User: How does a nanobody grip a patch of small alanines and exposed backbone, bordered by charged side chains? That is the problem at this site on the 2-haloacid dehalogenase from Rhodothermus.

Target: MVQLKALAFDAFGTLFDVHAIDELCASFFPDVGVALSRRWRQKQLEYTWLRSLMGQYVSFEQVTDEALRYAAASFGLVLTPTVHNHLLQAYQTLRSFPEVPSVLQKLARRYALVVLSNGTAAQLQTLLQRSNLESYFAAVLSAEQVQVFKPHPRVYALAEAALQLPRGEIGFVSANGWDVAGAAAYGYWTFWVNRYGRPDETLGFSAAAVGQSLVDLEQALQT

Starting nanobody: QVQLVESGGSLVQPGGSLRLSCAASGRTFSIYAMGWFRQAPGKEREFVAAIKRLSGYTNYADSAKGRFTLSRDNTKNTVYLQMNSLKPDDTAVYYCAANGDYPSSIAPEDFAYWGQGTQVTVSS

This is the structural model for those sequences.
Amino acid sequence: MVQLKALAFDAFGTLFDVHAIDELCASFFPDVGVALSRRWRQKQLEYTWLRSLMGQYVSFEQVTDEALRYAAASFGLVLTPTVHNHLLQAYQTLRSFPEVPSVLQKLARRYALVVLSNGTAAQLQTLLQRSNLESYFAAVLSAEQVQVFKPHPRVYALAEAALQLPRGEIGFVSANGWDVAGAAAYGYWTFWVNRYGRPDETLGFSAAAVGQSLVDLEQALQT
Amino acid sequence: QVQLVESGGSLVQPGGSLRLSCAASGRTFSIYAMGWFRQAPGKEREFVAAIKRLSGYTNYADSAKGRFTLSRDNTKNTVYLQMNSLKPDDTAVYYCAANGDYPSSIAPEDFAYWGQGTQVTVSS
């Protein structure tokens, strides 16, 4: 096995638990709030892909807002400014998954760790600081640096360039199967943290290893 | 394969300032964190401050917060410790340190490369 020297981590759903978004939406809209949250997340991802394909980049924060507007309208909901702002602010206060701090502490002793995310640098810094995770990472790499979103190869190239390592010595970790496929196509070693037992993406690329939490990543690295 | 050379230690009066430098040479591209430790006579070596070279993120010991500032110049592979409001208790040999090749941790126990040290003396 080629020995990895660095690991790049996706943020939302991988390090940070988006479950609080479901709960907040349900607190405002008990009947449809979970469905609203799930459609919001689906549209958020779709808009990153569409914005990249259209050549019309806007920040991830703006994509998040626009996706919320679509999702609310699709349920016939009118959001007050207060509720709207509360929902958007929830993305600034996400907590890490329980195993994340201890696993990152161990991995940072053996690897260079970077964040590689669609989120803006400011958003990512806020989340890392709130969760006391910033000290584990050598760098925080945002798609805004290249003005396209994942799975565009220019986003994955950020980690290779910042680390000054060949892509074969870099591992990529994500909860999102489509992101894993994009990173594998780029040439990274990939770990899919399949927290919810979803099926493989049928995009012609599979993860090198799969687990249900970052504890399983630690075991997969075998050192 | 990484060498660390400190400079800037001297004798100063209480309340004075000093700037320490640490230049790294050798295989520096794989070093993501550098820092400073100190050892007073008869005491164990203690952490002072560390910096991540790519992001500039810094961590300071409680004794250093508010008085010392750590910075870096990556074009020279050098880190600087600006020490202000010096006290007799700051008298020590100051060691530059770097983490091992590729780890990104700045925890004090994870530093693997060490310089020879530079003496700082704050006269009472």

Reply: Such a surface offers close packing, backbone hydrogen bonds and charge pairing. All structures and binding effects here are computed estimates, untested by experiment. Numbering is sequential along each chain, not by an antibody scheme.

User: Binder Ser104, in CDR3, hydrogen-bonds to the target backbone at Ala108, Tyr111, Leu113 and Tyr136, and touches Ala112 and Ala138. Is Ser104 to Glu likely to make the binder stickier?

Reply: No, likely far less sticky. No reliable bound arrangement emerges. A long, charged side chain probably cannot fit where serine nestles against backbone.

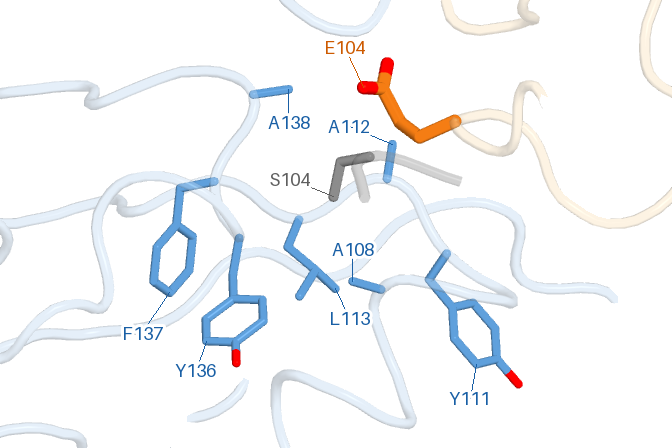
Ser104 to Glu near target Ala108, Tyr111 and Leu113, with the old side chain gray, the new orange and the target blue. These views use one predicted model apiece and draw its polar contacts as dashes; a bond that most other predictions lack is treated as absent in the text.

User: Binder Lys52, in CDR2, hydrogen-bonds to the backbone of target Ser135 and Phe137. Is the Lys52 to Asp design worse at binding than the start?

Reply: Yes, predicted to be far worse, with no dependable placement. Aspartate is short and cannot donate to backbone carbonyls, which may explain it.

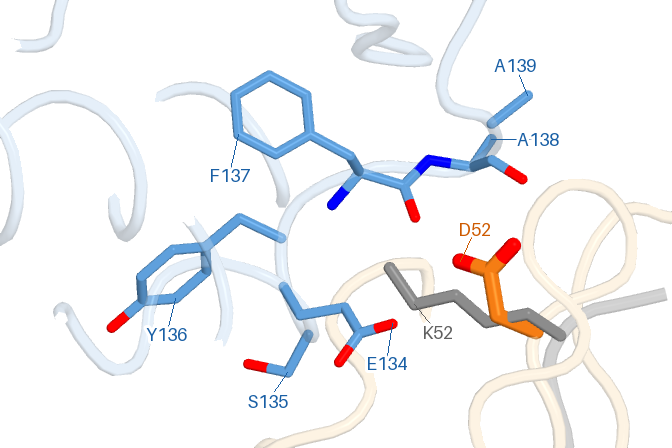
Lys52 to Asp, overlaid on the earlier pose, near target Ser135 and Phe137.

User: Binder Tyr57 rests on target Glu134 and Ser135, while binder Glu109 pairs with target Arg109. In what direction would Tyr57 to Arg plus Glu109 to Arg move binding?

Reply: Sharply downward in the prediction, leaving the contacts uncertain. Repulsion from target Arg109 is plausible, but either change could be responsible.

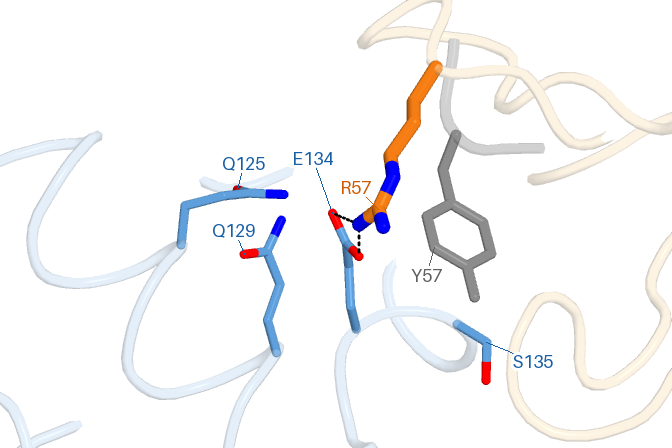
Tyr57 to Arg near target Glu134 and Ser135.

User: Binder Asp110 also forms a salt bridge with target Arg109. Is Asp110 to Thr, with Tyr57 to Asp, a gain or a loss?

Reply: Seemingly a large loss, with no convincing modelled complex. The pair removes a charge partner and puts an acid near target Glu134; both could hurt.

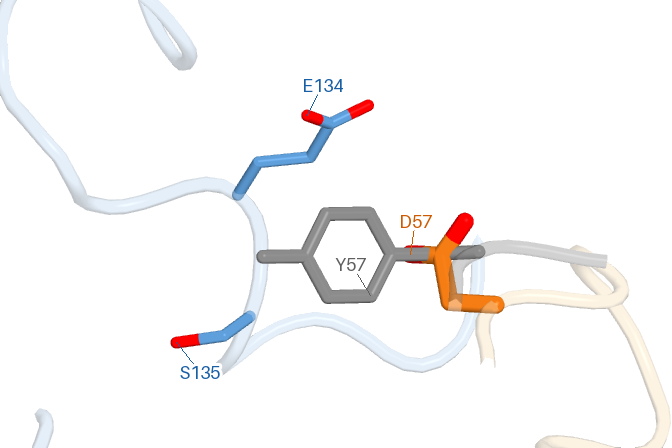
Tyr57 to Asp beside target Glu134 and Ser135.

User: Binder Ser105 touches target Ala108 and Arg109, sharing a backbone hydrogen bond with the former. Can Ser105 to Asn plus Asp110 to Arg be regarded as beneficial?

Reply: No, it is predicted to be strongly detrimental, and the pose is unresolved. The new arginine may repel target Arg109, or asparagine may crowd the helix.

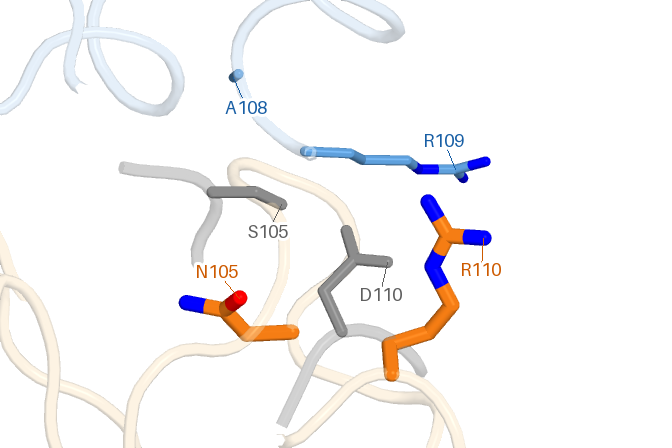
Ser105 to Asn and Asp110 to Arg, overlaid on the earlier pose, by target Ala108 and Arg109.

User: Binder Leu54 lies against target Ala138 and Ala139. Is Leu54 to Ile, with the backbone-bonding Lys52 changed to Gln, likely to make the binder stickier?

Reply: Yes, likely much stickier, making this the best design so far. Ile54 touches the same alanines, while Gln52 meets target Phe137 and Ala138 without lysine's hydrogen bonds. A neutral amide may be easier to bury, or isoleucine may fit better. Both changes carry forward.

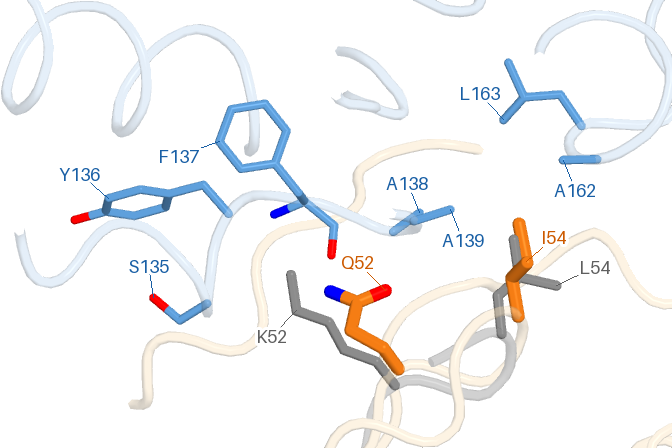
Lys52 to Gln and Leu54 to Ile near target Phe137, Ala138 and Ala139.

User: Binder Ser55 now shares a backbone hydrogen bond with target Ala138, and Ser104 keeps its network. Is Ser55 to Asp plus Ser104 to Leu worse than the best design so far?

Reply: Yes, computed to be far worse, without a trustworthy pose. Leucine may be too bulky, though the aspartate could also contribute.

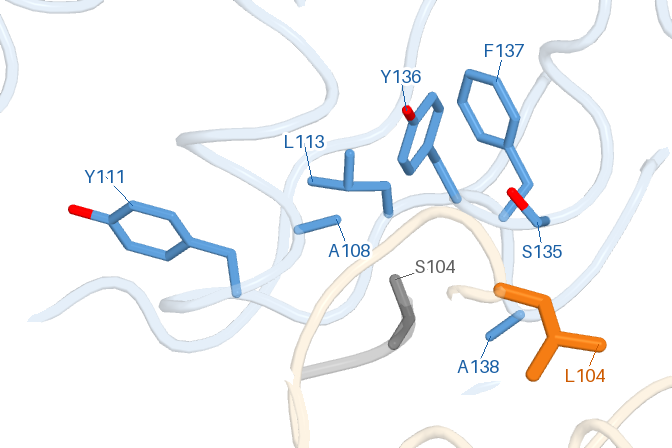
Ser104 to Leu, overlaid on the earlier pose, near target Ala108, Leu113 and Tyr136.

User: Binder Phe29, in CDR1, makes no lasting target contact. Which way, if any, would Phe29 to Tyr move binding?

Reply: Steeply downward in the model, with no settled placement. The contacts do not explain this.

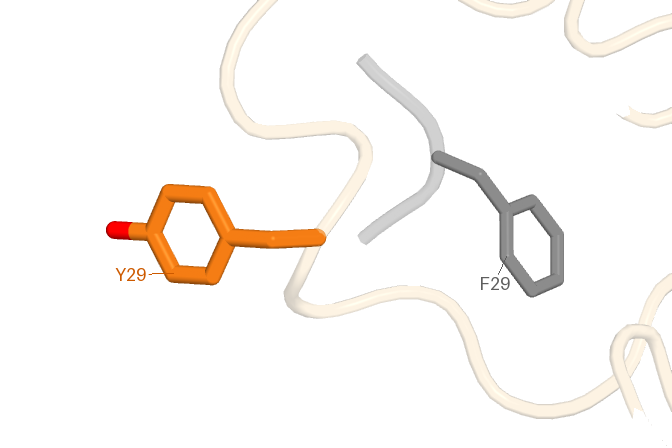
Phe29 to Tyr, overlaid on the earlier pose, with no target residue close enough to draw.

User: Binder Ile106 leans on target Ser135. Is Ile106 to Ser a gain or a loss?

Reply: A large predicted loss, with the complex poorly defined. Isoleucine's nonpolar bulk may support both that contact and the shape of CDR3.

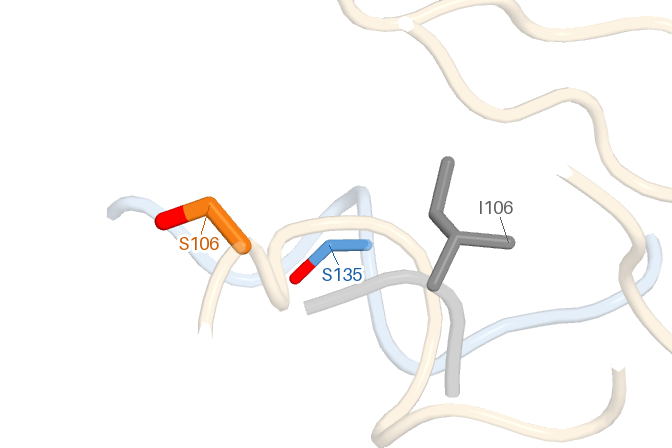
Ile106 to Ser, overlaid on the earlier pose, beside target Ser135.

User: Binder Tyr102 contacts target Lys5 and Leu165 and bonds backbone to backbone with Ala112. Is Tyr102 to Arg beneficial when the closely held Ser104 also changes to Lys?

Reply: No, it is expected to be highly detrimental, and no clear interface forms. Arginine may repel target Lys5, and lysine may overfill serine's space.

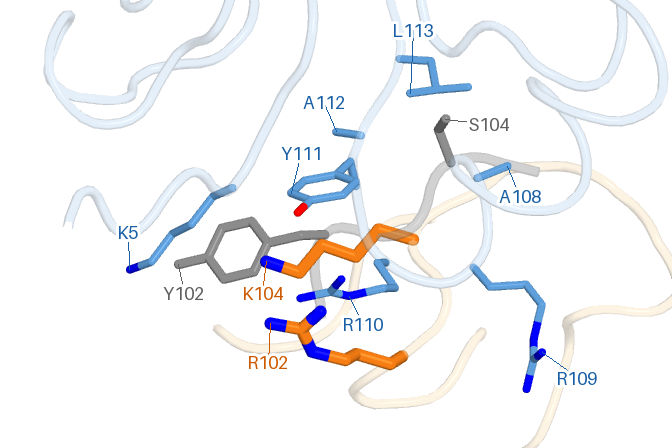
Tyr102 to Arg and Ser104 to Lys near target Lys5, Ala108 and Ala112.

User: Binder Ile54 covers target Ala138 and Ala139, and Asp110 still pairs with target Arg109. Is Ile54 to Leu plus Asp110 to Tyr likely to be stickier?

Reply: No, likely less sticky. Leu54 reaches the same alanines, and Tyr110 touches and hydrogen-bonds to the arginine. That may not replace a salt bridge, although restoring leucine could also cost something.

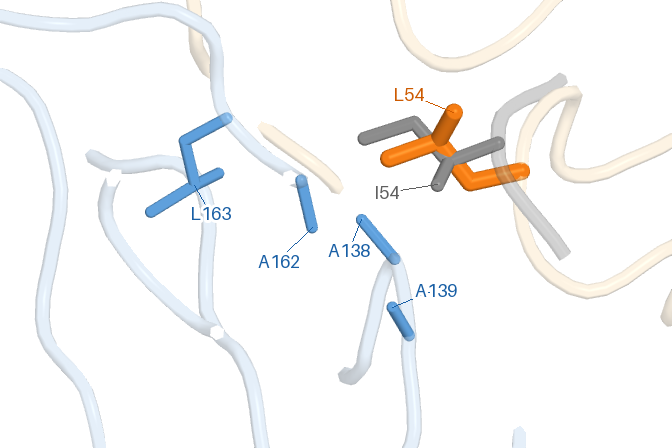
Ile54 to Leu beside target Ala138 and Ala139.

User: Is Ser104 to Asn alone, amid those bonds to the target backbone, worse than the best design so far?

Reply: Yes, far worse by prediction, with no credible pose. Asparagine is neutral and can hydrogen-bond, so size or shape is the likelier problem.

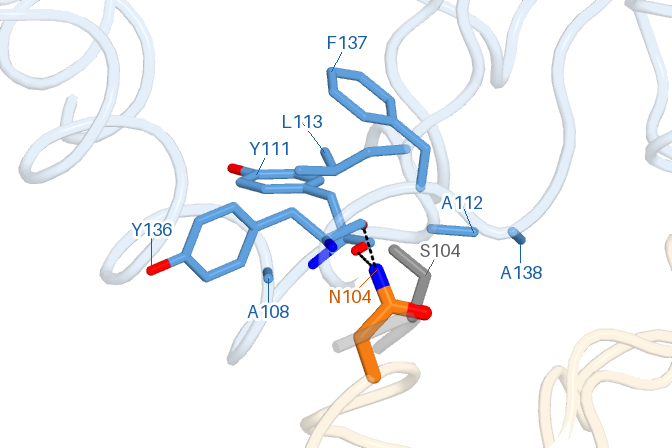
Ser104 to Asn near target Ala108, Tyr111 and Leu113.

User: Binder Tyr32, in CDR1, touches target Ala112, Ala138 and Leu163, hydrogen-bonding to the Leu163 backbone. In what direction would Tyr32 to Asp move binding?

Reply: Far downward, as modelled, with the contacts unresolved. This nonpolar patch probably offers little compensation for burying a charge.

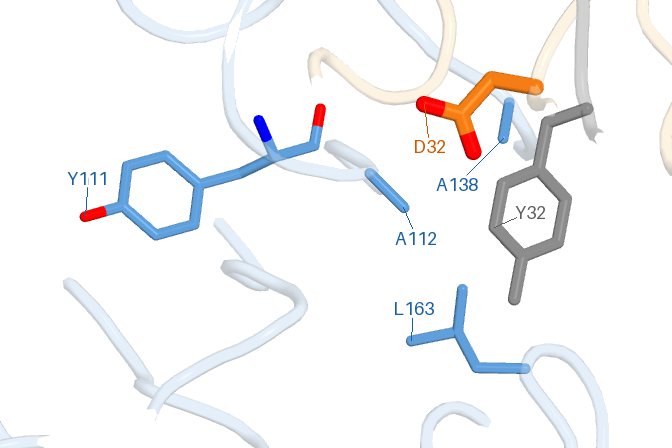
Tyr32 to Asp, overlaid on the earlier pose, near target Ala112, Ala138 and Leu163.

User: Binder Ala107 has no persistent target contact. Is Ala107 to Ser, with Tyr32 to Trp on that same patch, a gain or a loss?

Reply: Seemingly a heavy loss, with no reliable predicted complex. Tryptophan may be too large, but the serine's effect cannot be separated.

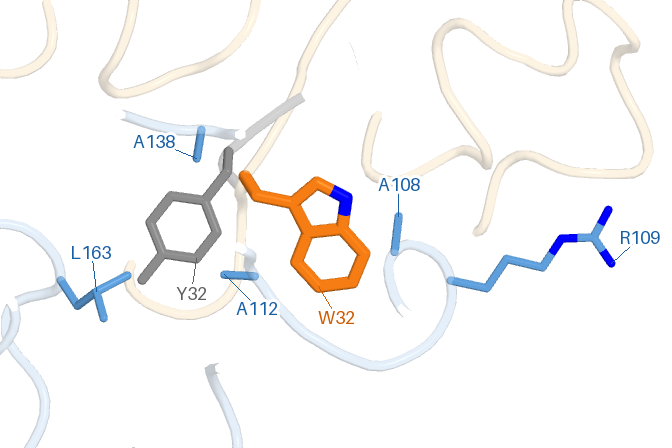
Tyr32 to Trp near target Ala112, Ala138 and Leu163.

User: Can Tyr32 to Met, over the same target alanines, be regarded as beneficial?

Reply: Yes, it is predicted to be beneficial and carries forward. Met32 keeps target Ala112 and Ala138 but gives up Leu163, while binder Tyr102 gains packing against Ala112. A flexible, nonpolar chain may fit the alanines more comfortably.

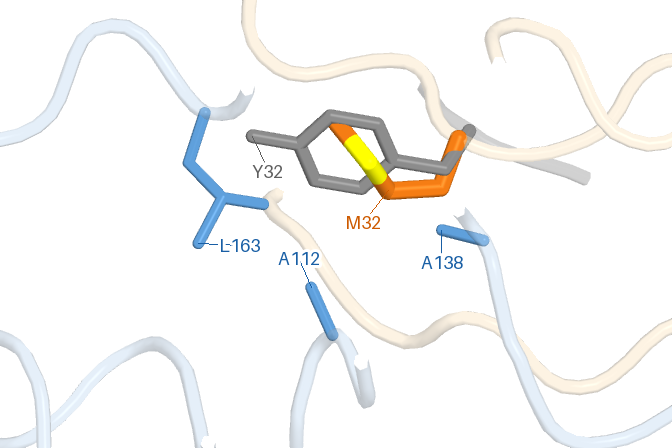
Tyr32 to Met near target Ala112, Ala138 and Leu163.

User: Binder Tyr102 now touches target Lys5, Ala112 and Leu165 and bonds to the Ala112 and Leu163 backbone. Binder Pro103 meets target Arg109 and Arg110. Is Tyr102 to Phe plus Pro103 to Val likely to be stickier?

Reply: Yes, likely stickier, and both carry forward. Phe102 loses only the Leu163 bond, and Val103 keeps just Arg109. Binder Ser104 gains packing against target Ala108 and Leu113, losing its Ala138 contact and side-chain bonds to Tyr111 and Tyr136. The loop may seat more snugly, though neither change can be credited alone.

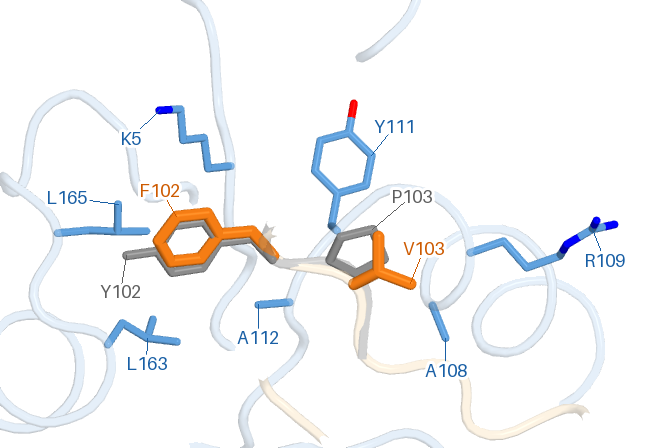
Tyr102 to Phe and Pro103 to Val near target Lys5, Arg109, Ala112 and Leu165.

User: With binder Ser104 so placed, and Tyr57 still on target Glu134 and Ser135, is Tyr57 to Phe plus Ser104 to Asn worse than the best design so far?

Reply: Yes, predicted to be far worse, with no firm placement. Asparagine was damaging alone and is the likely cause; phenylalanine's effect remains unknown.

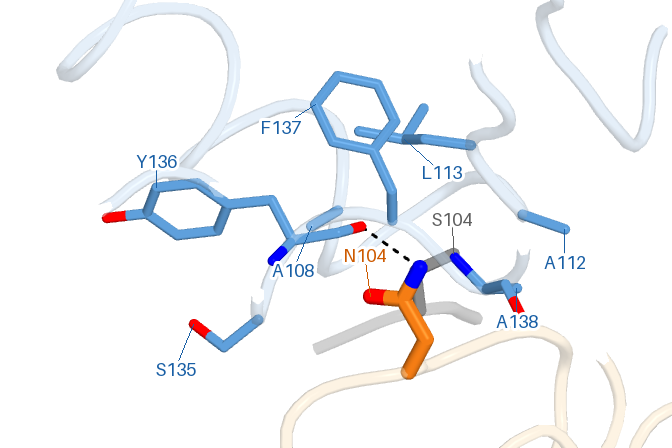
Ser104 to Asn near target Ala108, Leu113 and Tyr136.

User: Which design is best overall?

Reply: The one combining Tyr32 to Met, Lys52 to Gln, Leu54 to Ile, Tyr102 to Phe and Pro103 to Val. It is predicted to bind far better than the start, with a confidently modelled interface.

Final nanobody: QVQLVESGGSLVQPGGSLRLSCAASGRTFSIMAMGWFRQAPGKEREFVAAIQRISGYTNYADSAKGRFTLSRDNTKNTVYLQMNSLKPDDTAVYYCAANGDFVSSIAPEDFAYWGQGTQVTVSS

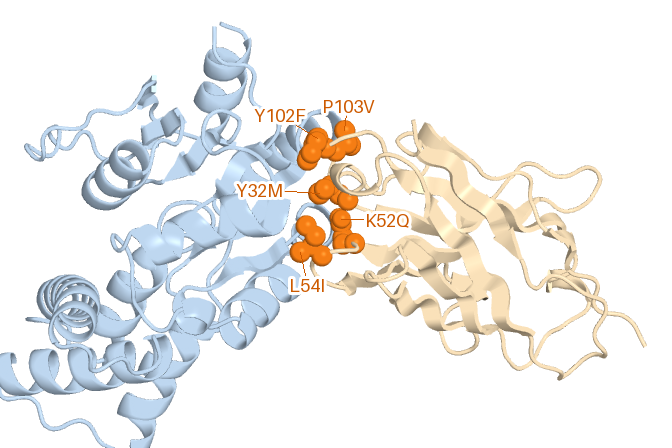
The final complex, with the target pale blue, the binder pale orange and the changed side chains as orange spheres.

User: What does this target want from a binder?

Reply: The predictions favor backbone pairing: binder Phe102, Ser104 and Ser105 along target Ala108, Tyr111 and Ala112, and binder Ser55 with target Ala138. Small Ser104 appears central, since every design enlarging it fares far worse.

Around that core, they favor flexible, nonpolar Met32 on target Ala112 and Ala138, and neutral Gln52 with branched Ile54 along target Ser135 to Ala139. Binder Phe102 lays a ring against target Lys5 and Leu165, while Val103 and acidic Asp110 meet target Arg109. Bulky binder Tyr57 and Ile106 cover target Ser135.

They disfavor aspartate at binder positions 32 and 52, serine at 106 and even tyrosine at the noncontacting position 29. Adding positive charge facing target Arg109 or Lys5 also looks unfavorable, though that evidence comes only from paired changes.